# Side-chain edits at the interface of a nanobody and a halobacterial DUF424 protein

The target is a DUF424 domain-containing protein from Halobacteria, and the sequence used may represent a single domain. The site spans several strands, a neighbouring helix and loops that carry acidic residues. The binder is a 114-residue nanobody (VHH).

Target sequence: MTDDEGTDAPADAKLLLTERETEEGLLVSVCDADVLGETFEDGELSLSVTEEFYGGDSASTEAVAASLARCDTANLVGEMAVEIAIDEGFVDEANVLDIDGTRHAQLLWM

Starting binder sequence: QVQLQESGGGLVQAGGSLRLSCAASGSVFILDSMGWYRQAPGKQREFVAISYLDLTRIAGSVKGRFTISRDNAKNTVYLQMNSLEPEDTAVYYCNVGRGSRDYWGQGTQVTVSA

Here is the predicted structure of the unmutated complex.
């Protein structure tokens, strides 16, 4: 490589995946990259997609599906993140929260 | 076992602000909810705000005036109360929820004078 551009452009990252071991098991957080840092509100409810909670690594759909399959709990924000969980059968679409133009779902295996 | 200690209450004039803190000791997990309730004399305890993972809920009567925040590293939840009104006068209680269990603090008095 004649030019040392060591990374892809940020626009290539579409999904962010965080895995966190807790005393209650594996907690997985997945969001669409374009909702990171946003706050979504509907009435009394507020959803915050913080860097602390959702600011994980770029991940493929396959990696996300694998993490969701082995987690104890998961939180998902965004159209792509939630759609993976629906497509894999981990989340019933009827239980997805639509809030302020984005989608949120939670998964509890226990 | 979780033990909760509220602080930050006091007397303030209408239009003023207070920040309540609740420090939890013992084991508090990221999957626990942390929140605030209040009880005025002669009234039932009522919900104020709750923080759970990426979600918060704030009672409609105080939305826009009160904000909840949580510092998981310190096992502490905060309630920022702005534009206080005399009807906000109450004892404010910290709550930690874990499944069907609730842990409660002793409460801190907030008094808002006209």
């Amino acid at each position: 490589m004649t030019d040392d551009e060591g990374t892809d452009a940020p626009a290539d990252a579409k999904l962010l995946l965080t895995e966190r071991e807790t005393e209650e098991g594996l907690l997985v957080s997945v969001c669409d990259a374009d909702v990171l840092g946003e706050t979504f509100e509907d009435g009394e409810l507020s959803l915050s997609v913080t860097e602390e909670f959702y600011g994980g690594d770029s991940a493929s759909t396959e990696a996300v599906a694998a993490s969701l399959a082995r987690c104890d709990t998961a939180n998902l924000v965004g159209e792509m993140a939630v759609e993976i969980a629906i497509d894999e059968g981990f989340v019933d679409e009827a239980n997805v929260l639509d809030i302020d133009g984005t989608r949120h779902a939670q998964l509890l295996w226990m | 076992q979780v033990q909760l200690q509220e602080s930050g209450g006091g007397l303030v004039q209408a239009g003023g602000s207070l920040r309540l803190s609740c420090a939890a000791s013992g084991s508090v997990f990221i999957l626990d909810s942390m929140g605030w309730y209040r009880q005025a004399p002669g009234k039932q305890r009522e919900f104020v705000a709750i923080s759970y993972l990426d979600l918060t809920r704030i009672a409609g009567s105080v939305k826009g005036r009160f904000t909840i925040s949580r510092d998981n590293a310190k096992n502490t939840v905060y309630l920022q109360m702005n534009s206080l009104e005399p009807e906000d006068t109450a004892v404010y209680y910290c709550n930690v929820g874990r499944g069907s269990r609730d842990y409660w603090g002793q409460g801190t008095q907030v008094t808002v004078s006209a």

Numbering is sequential along each chain and follows no antibody scheme. All structures and binding outcomes here are computational predictions, not measurements.

In the starting complex, binder CDR1 residues F29, I30 and L31 lie against a target patch that includes E23, E24, L27 and F53. In CDR2, the backbones of D54, T56 and I58 hydrogen-bond to those of target S48, S46 and E44, much like paired strands. Every edit is in the binder, and each mutant is built on and compared with the running best, initially the starting design.

## 1. Mutant D54L+R57M

Were the binder to take on D54L+R57M, the predicted result would be a large loss of binding. Binder D54 rests against target L47 and hydrogen-bonds to target Y54, while binder R57 forms a salt bridge with target E44. With both CDR2 side chains made hydrophobic, the binder cannot be placed reliably. Lost polar interactions are a likely cause, though the two edits cannot be separated.

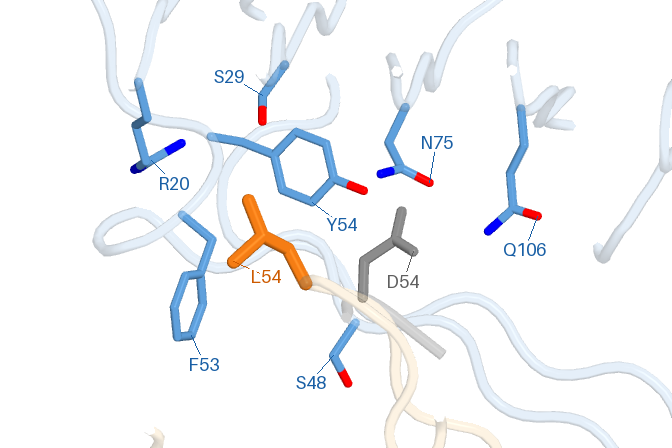
D54L near target S48, F53, Y54 and N75, with the old side chain in gray, the new one in orange and target residues in blue. Here and below, any dashes link polar atoms that lie close in one sampled model; the description keeps to bonds found in a majority of the models.

## 2. Mutant L53I+L55R

With L53I+L55R, predicted binding suffers severely. In CDR2, L53 only grazes the target, whereas L55 sits against target L45, L47 and H104. The mutant gives no dependable binding geometry. A plausible explanation is the cost of putting a charged arginine into this largely nonpolar patch, although L53I may contribute.

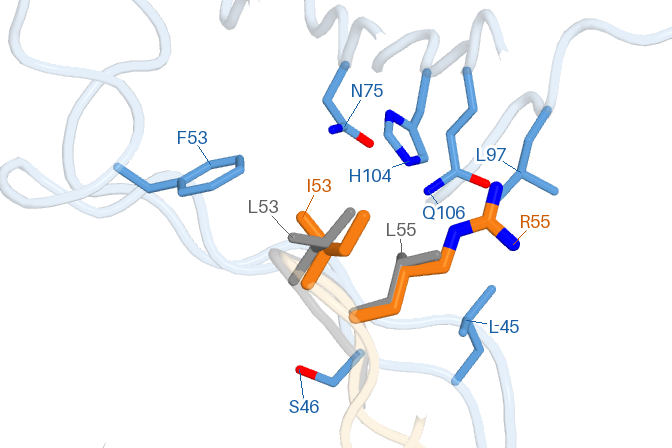
L53I+L55R with target L45, F53, L97 and H104.

## 3. Mutant I30L+G97S

Benchmarked against the running best, I30L+G97S ranks about equally for predicted binding. Binder I30 packs against target R20, T22, L27 and F53, and leucine meets the same residues more lightly. CDR3 position 97 makes no consistent contact as glycine or serine. The starting design is retained.

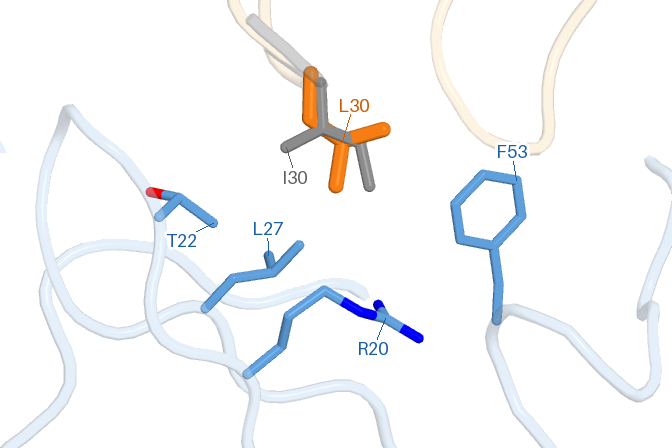
I30L with target R20, T22, L27 and F53.

## 4. Mutant F29L+I30V

The computed change in binding for F29L+I30V is negligible. Leucine at binder position 29 keeps the contact with target E23 and E24, while the smaller valine at 30 packs only against target T22. Both positions appear to tolerate some hydrophobic variation, but neither edit is carried forward.

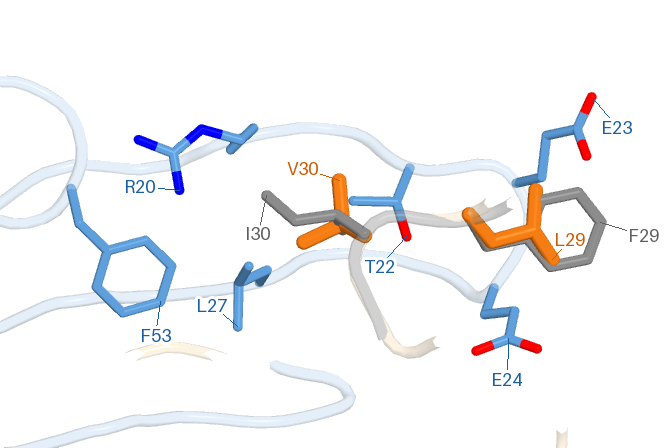
F29L+I30V with target T22, E23, E24 and L27.

## 5. Mutant I30L+D54N

The expected effect of I30L+D54N on affinity is detrimental. Binder N54 preserves the aspartate's contacts with target L47, S48 and Y54, but binder L30 packs only against target F53, and binder L55 loses its packing against target H104. Since I30L is tolerated in mutant 3, the result suggests that the charge at binder position 54 matters.

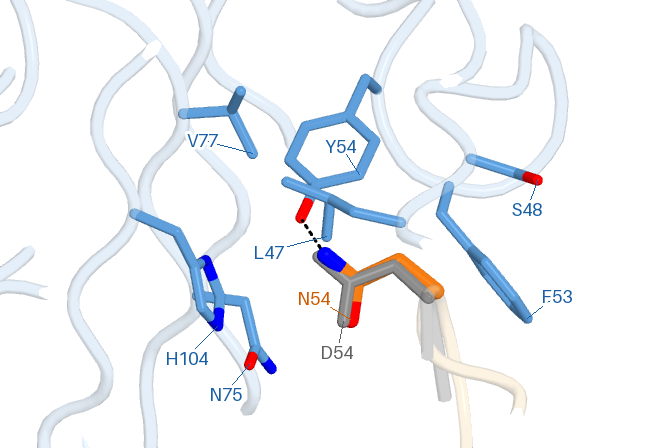
D54N with target L47, S48, Y54 and H104.

## 6. Mutant T56L+R98N

The model suggests that T56L+R98N leaves affinity far lower than before. Binder position 56 keeps its backbone hydrogen bond to target S46, CDR3 position 98 has no stable contact in either form, and binder D54 gains a hydrogen bond to target H104. These contacts do not explain the loss. Threonine's preference for extended backbone conformations may play a part.

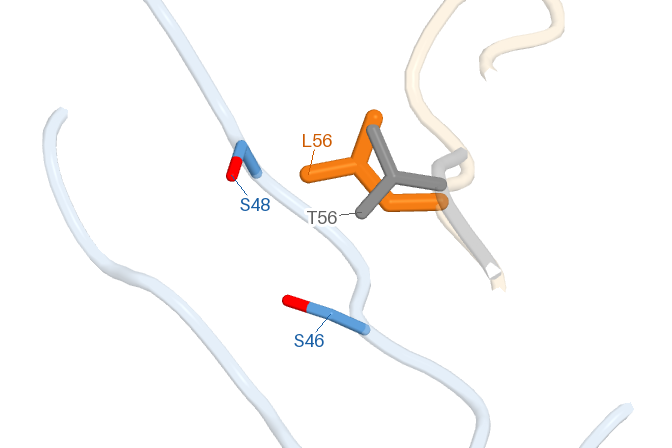
T56L with target S46 and S48.

## 7. Mutant I30L+G99R

Were the binder to adopt I30L+G99R, the predicted result would be improved binding. Binder L30 touches its patch only lightly, and R99 in CDR3 makes no persistent contact in this structure. An unfavorable approach between binder D32 and target E24 disappears. Added positive charge may suit this acidic target, but neither edit is tested alone. Both enter the running best.

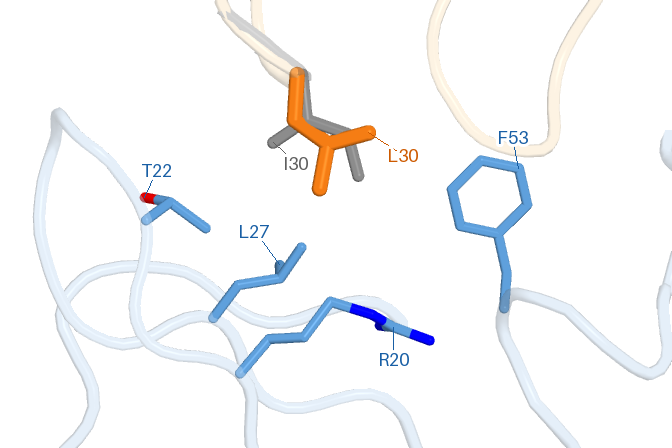
I30L beside target R20, T22, L27 and F53.

## 8. Mutant F29L+I58R

With F29L+I58R, modelled binding suffers. Binder L29 still meets target E23 and E24, and binder R58 keeps the backbone hydrogen bond to target E44 without adding a salt bridge. Binder D32 again lies close to target E24, and their repulsion may contribute to a loss that the edited positions' own contacts leave unexplained.

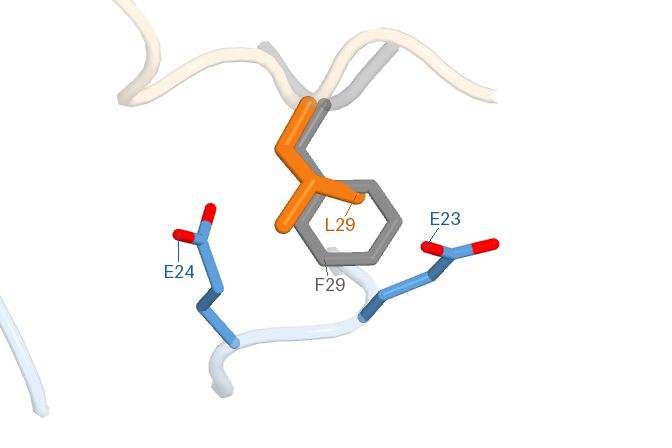
F29L with target E23 and E24.

## 9. Mutant R57K+R99L

Compared with the running best, R57K+R99L ranks far lower for predicted binding. Binder K57 still lies against target E44, but the salt bridge is gone, as is the packing of binder L55 against target L45. Position 99 has no regular partner before or after. Lysine may lack the reach and geometry of arginine at 57, although losing the charge at 99 could also matter.

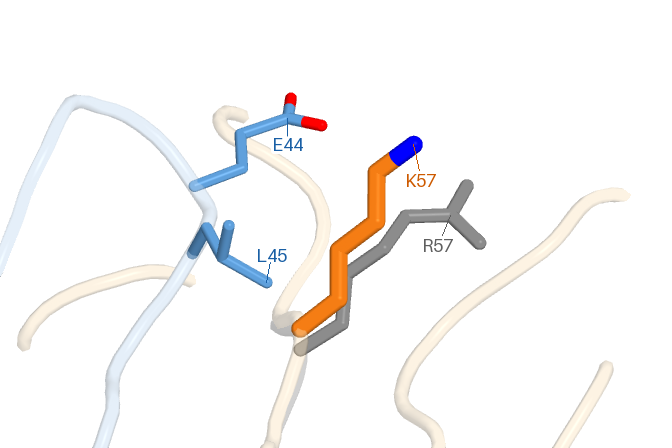
R57K with target E44 and L45.

## 10. Mutant F29T+A59Y

The computed change in binding for F29T+A59Y is a decrease. Threonine at binder position 29 only brushes target E23 and E24, where phenylalanine packs against both. At CDR2 position 59, tyrosine stays as marginal to target E44 as alanine. The reduced CDR1 contact is one possible cause.

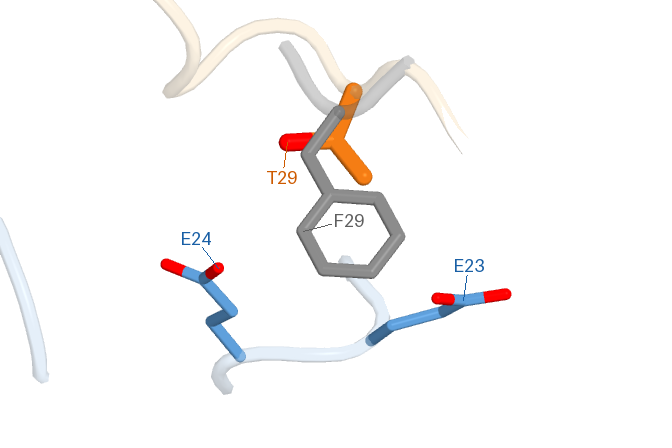
F29T with target E23 and E24.

## 11. Mutant F29N+L55I

The expected effect of F29N+L55I on affinity is unfavorable. Binder N29 keeps only a glancing contact with target E24. Binder I55 retains target L47 but loses L45 and H104, perhaps because branching near the backbone fits poorly here. New packing of binder L30 against target R20, and of binder R57 against target L45, apparently does not compensate.

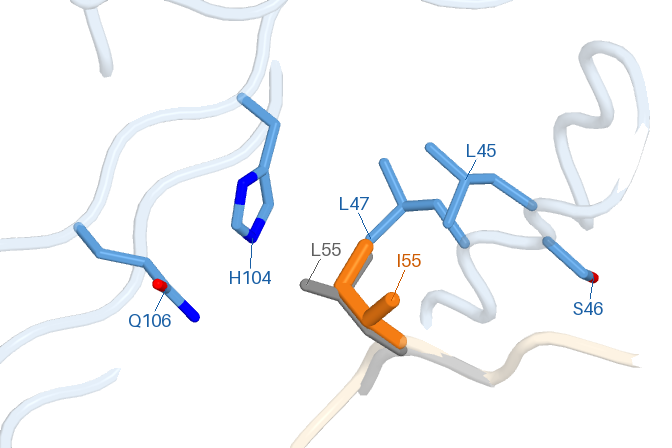
L55I with target L45, L47 and H104.

## 12. Mutant L53P+L55M

The model suggests that L53P+L55M leaves affinity higher than before. Binder P53 settles against target F53, which leucine only skims. Binder M55 keeps target L45, L47 and H104 and also reaches L97. Elsewhere, binder L31 exchanges target E24 for L27, and binder R57 gains target L45. Methionine's long, flexible side chain may fill the hydrophobic patch better, while proline may stiffen CDR2. The edits are carried forward together.

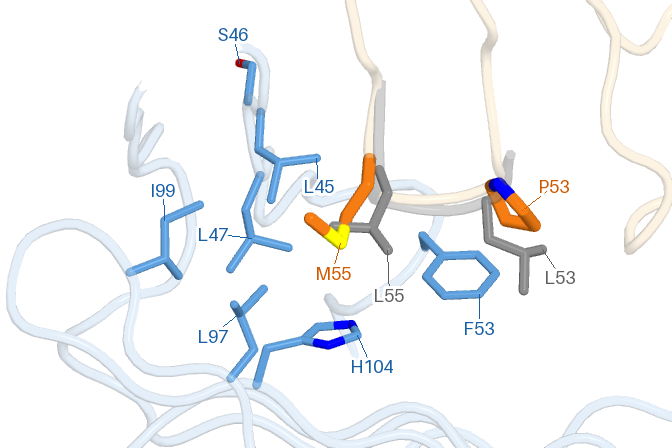
L53P+L55M with target L45, L47, F53, L97 and H104.

## 13. Mutant L31I+R57Y

Were the binder to take on L31I+R57Y, a large loss of binding would be expected. Binder Y57 keeps target L45 but gives up both the packing and the salt bridge with target E44. Binder I31 retains target L27 and trades T73 for E24. A new salt bridge between binder R99 and target E24 seems insufficient to offset these changes.

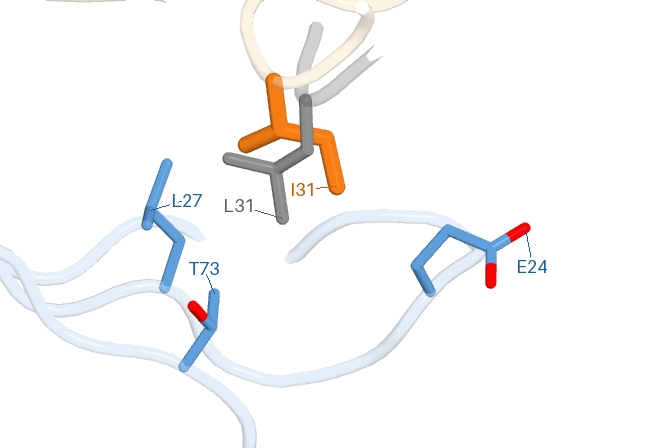
L31I with target E24, L27 and T73.

## 14. Mutant M55K+T56G

With M55K+T56G, predicted binding falls sharply. In the running best, M55 occupies the patch around target L47 and L97, and binder T56 pairs with the backbone of target S46. No reliable placement emerges for the mutant. Lysine probably brings the same problem of buried charge as arginine in mutant 2, and glycine may loosen the paired backbone.

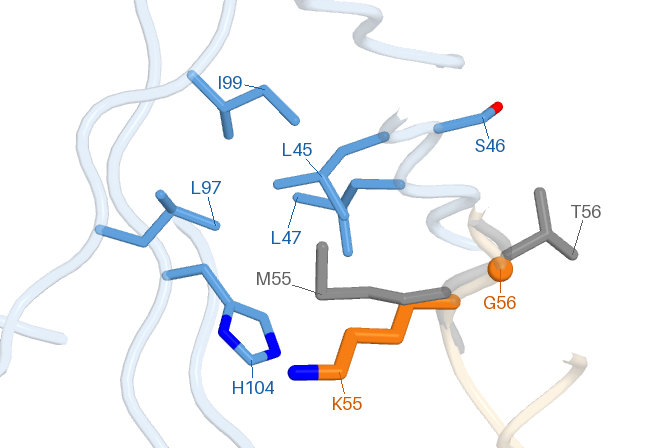
M55K+T56G laid onto the earlier design's pose, with target L45, S46, L47, L97 and H104.

## 15. Mutant L31N+Y52W

Set against the running best, L31N+Y52W ranks higher for predicted binding. Binder N31 keeps the packing against target L27 and T73 and adds hydrogen bonds to target T73, N75 and Q106. In CDR2, W52 lightly touches target Q106, whereas tyrosine has no consistent contact. Binder L30 also gains packing against target L27. An amide that both donates and accepts hydrogen bonds plausibly suits this polar cluster, though tryptophan may share the credit. Both edits are kept.

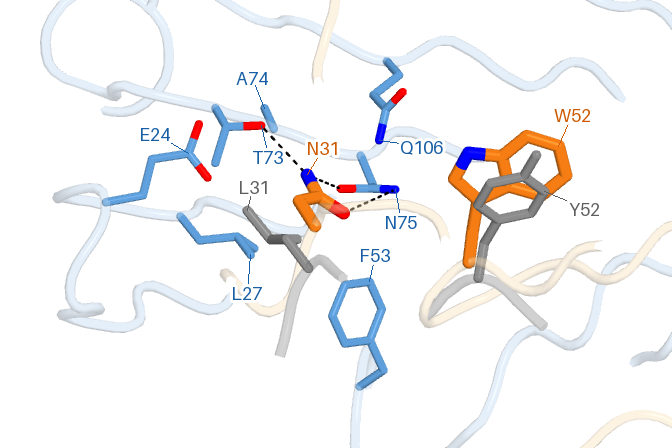
L31N+Y52W with target L27, T73, N75 and Q106.

## 16. Mutant V28D+R99K

For V28D+R99K, the computed change in binding is a decrease. In the current running best, R99 lies against target L108 and M110 and hydrogen-bonds to the L108 backbone. Lysine instead forms a salt bridge with target E24. In CDR1, D28 puts a negative charge near that same glutamate, where valine has no stable contact. Binder F29 and N31 both lose packing, although N31 gains a hydrogen bond to target T22. Repulsion and the lost CDR3 contacts may both contribute.

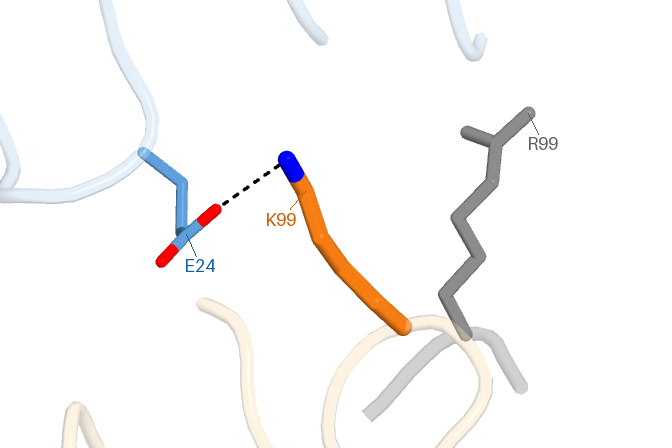
R99K with target E24, the old binder laid onto the new pose.

## 17. Mutant R57F+I58N

The expected effect of R57F+I58N on affinity is detrimental. Binder F57 packs against target E44 and L45 but cannot form the salt bridge. Binder N58 keeps its backbone bond to E44, while in the binder framework G60 loses its bond to that residue and K63 gains packing against it. The retained packing at 57 may help explain why the loss is smaller than in mutant 13.

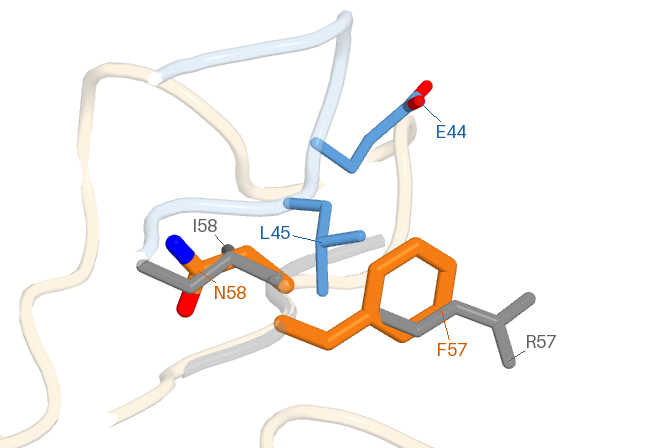
R57F+I58N with target E44 and L45.

## 18. Mutant F29L+N31W

The model suggests that F29L+N31W leaves affinity lower than before. Binder L29 maintains the contact with target E24. Binder W31 spreads across target R20, T22, L27 and F53 but forfeits the hydrogen bonds to T73, N75 and Q106. Broader packing seems a poor exchange for those bonds, although an effect of F29L cannot be excluded.

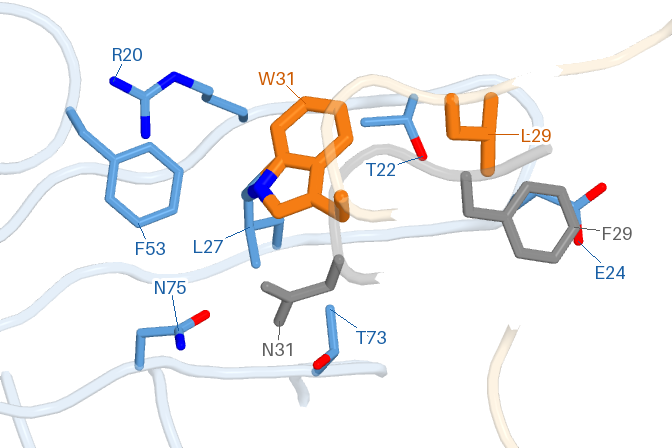
F29L+N31W with target R20, E24, L27, F53, T73 and N75.

## The final design and what the target favors

The overall best is mutant 15, which carries I30L+L31N+Y52W+L53P+L55M+G99R relative to the start. It ranks far above the starting design for predicted binding, and its interface is modelled with confidence.

Final binder sequence: QVQLQESGGGLVQAGGSLRLSCAASGSVFLNDSMGWYRQAPGKQREFVAISWPDMTRIAGSVKGRFTISRDNAKNTVYLQMNSLEPEDTAVYYCNVGRRSRDYWGQGTQVTVSA

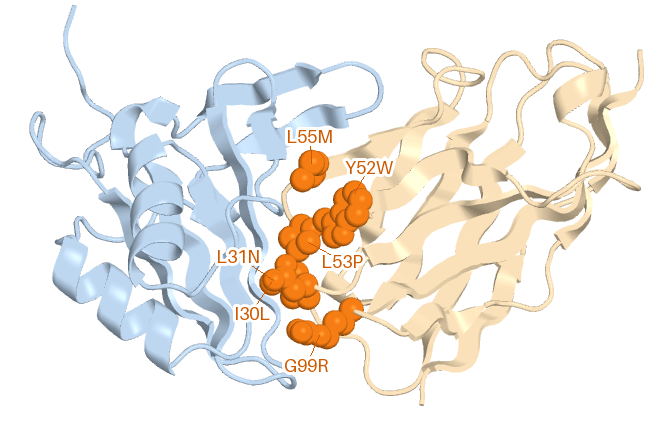
The whole final complex, with the target in pale blue, the binder in pale orange and the side chains that differ from the start as orange spheres.

Because the edits come in pairs, preferences at single positions are inferences. The predictions favor an interface built on CDR2, with binder positions 54, 56 and 58 paired to the backbone of target S48, S46 and E44. Along this stretch they favor aspartate at 54 for hydrogen bonds to target Y54, N75 and H104, a flexible hydrophobic residue such as methionine at 55 for target L47, L97 and H104, and arginine at 57 for the salt bridge to target E44. Binder T56 and I58 are best retained, and binder P53 adds packing against target F53.

Around this core, the predictions favor a sizeable hydrophobic side chain at binder position 29, an aliphatic one at 30, and asparagine at 31 facing target T73, N75 and Q106. They also favor arginine at binder position 99, which reaches target L108 and M110 in the final complex. They disfavor a neutral residue at binder position 54, positive charge at 55, every replacement tried for R57, small polar residues at 29, bulk in place of hydrogen bonding at 31, and acidic side chains near target E24.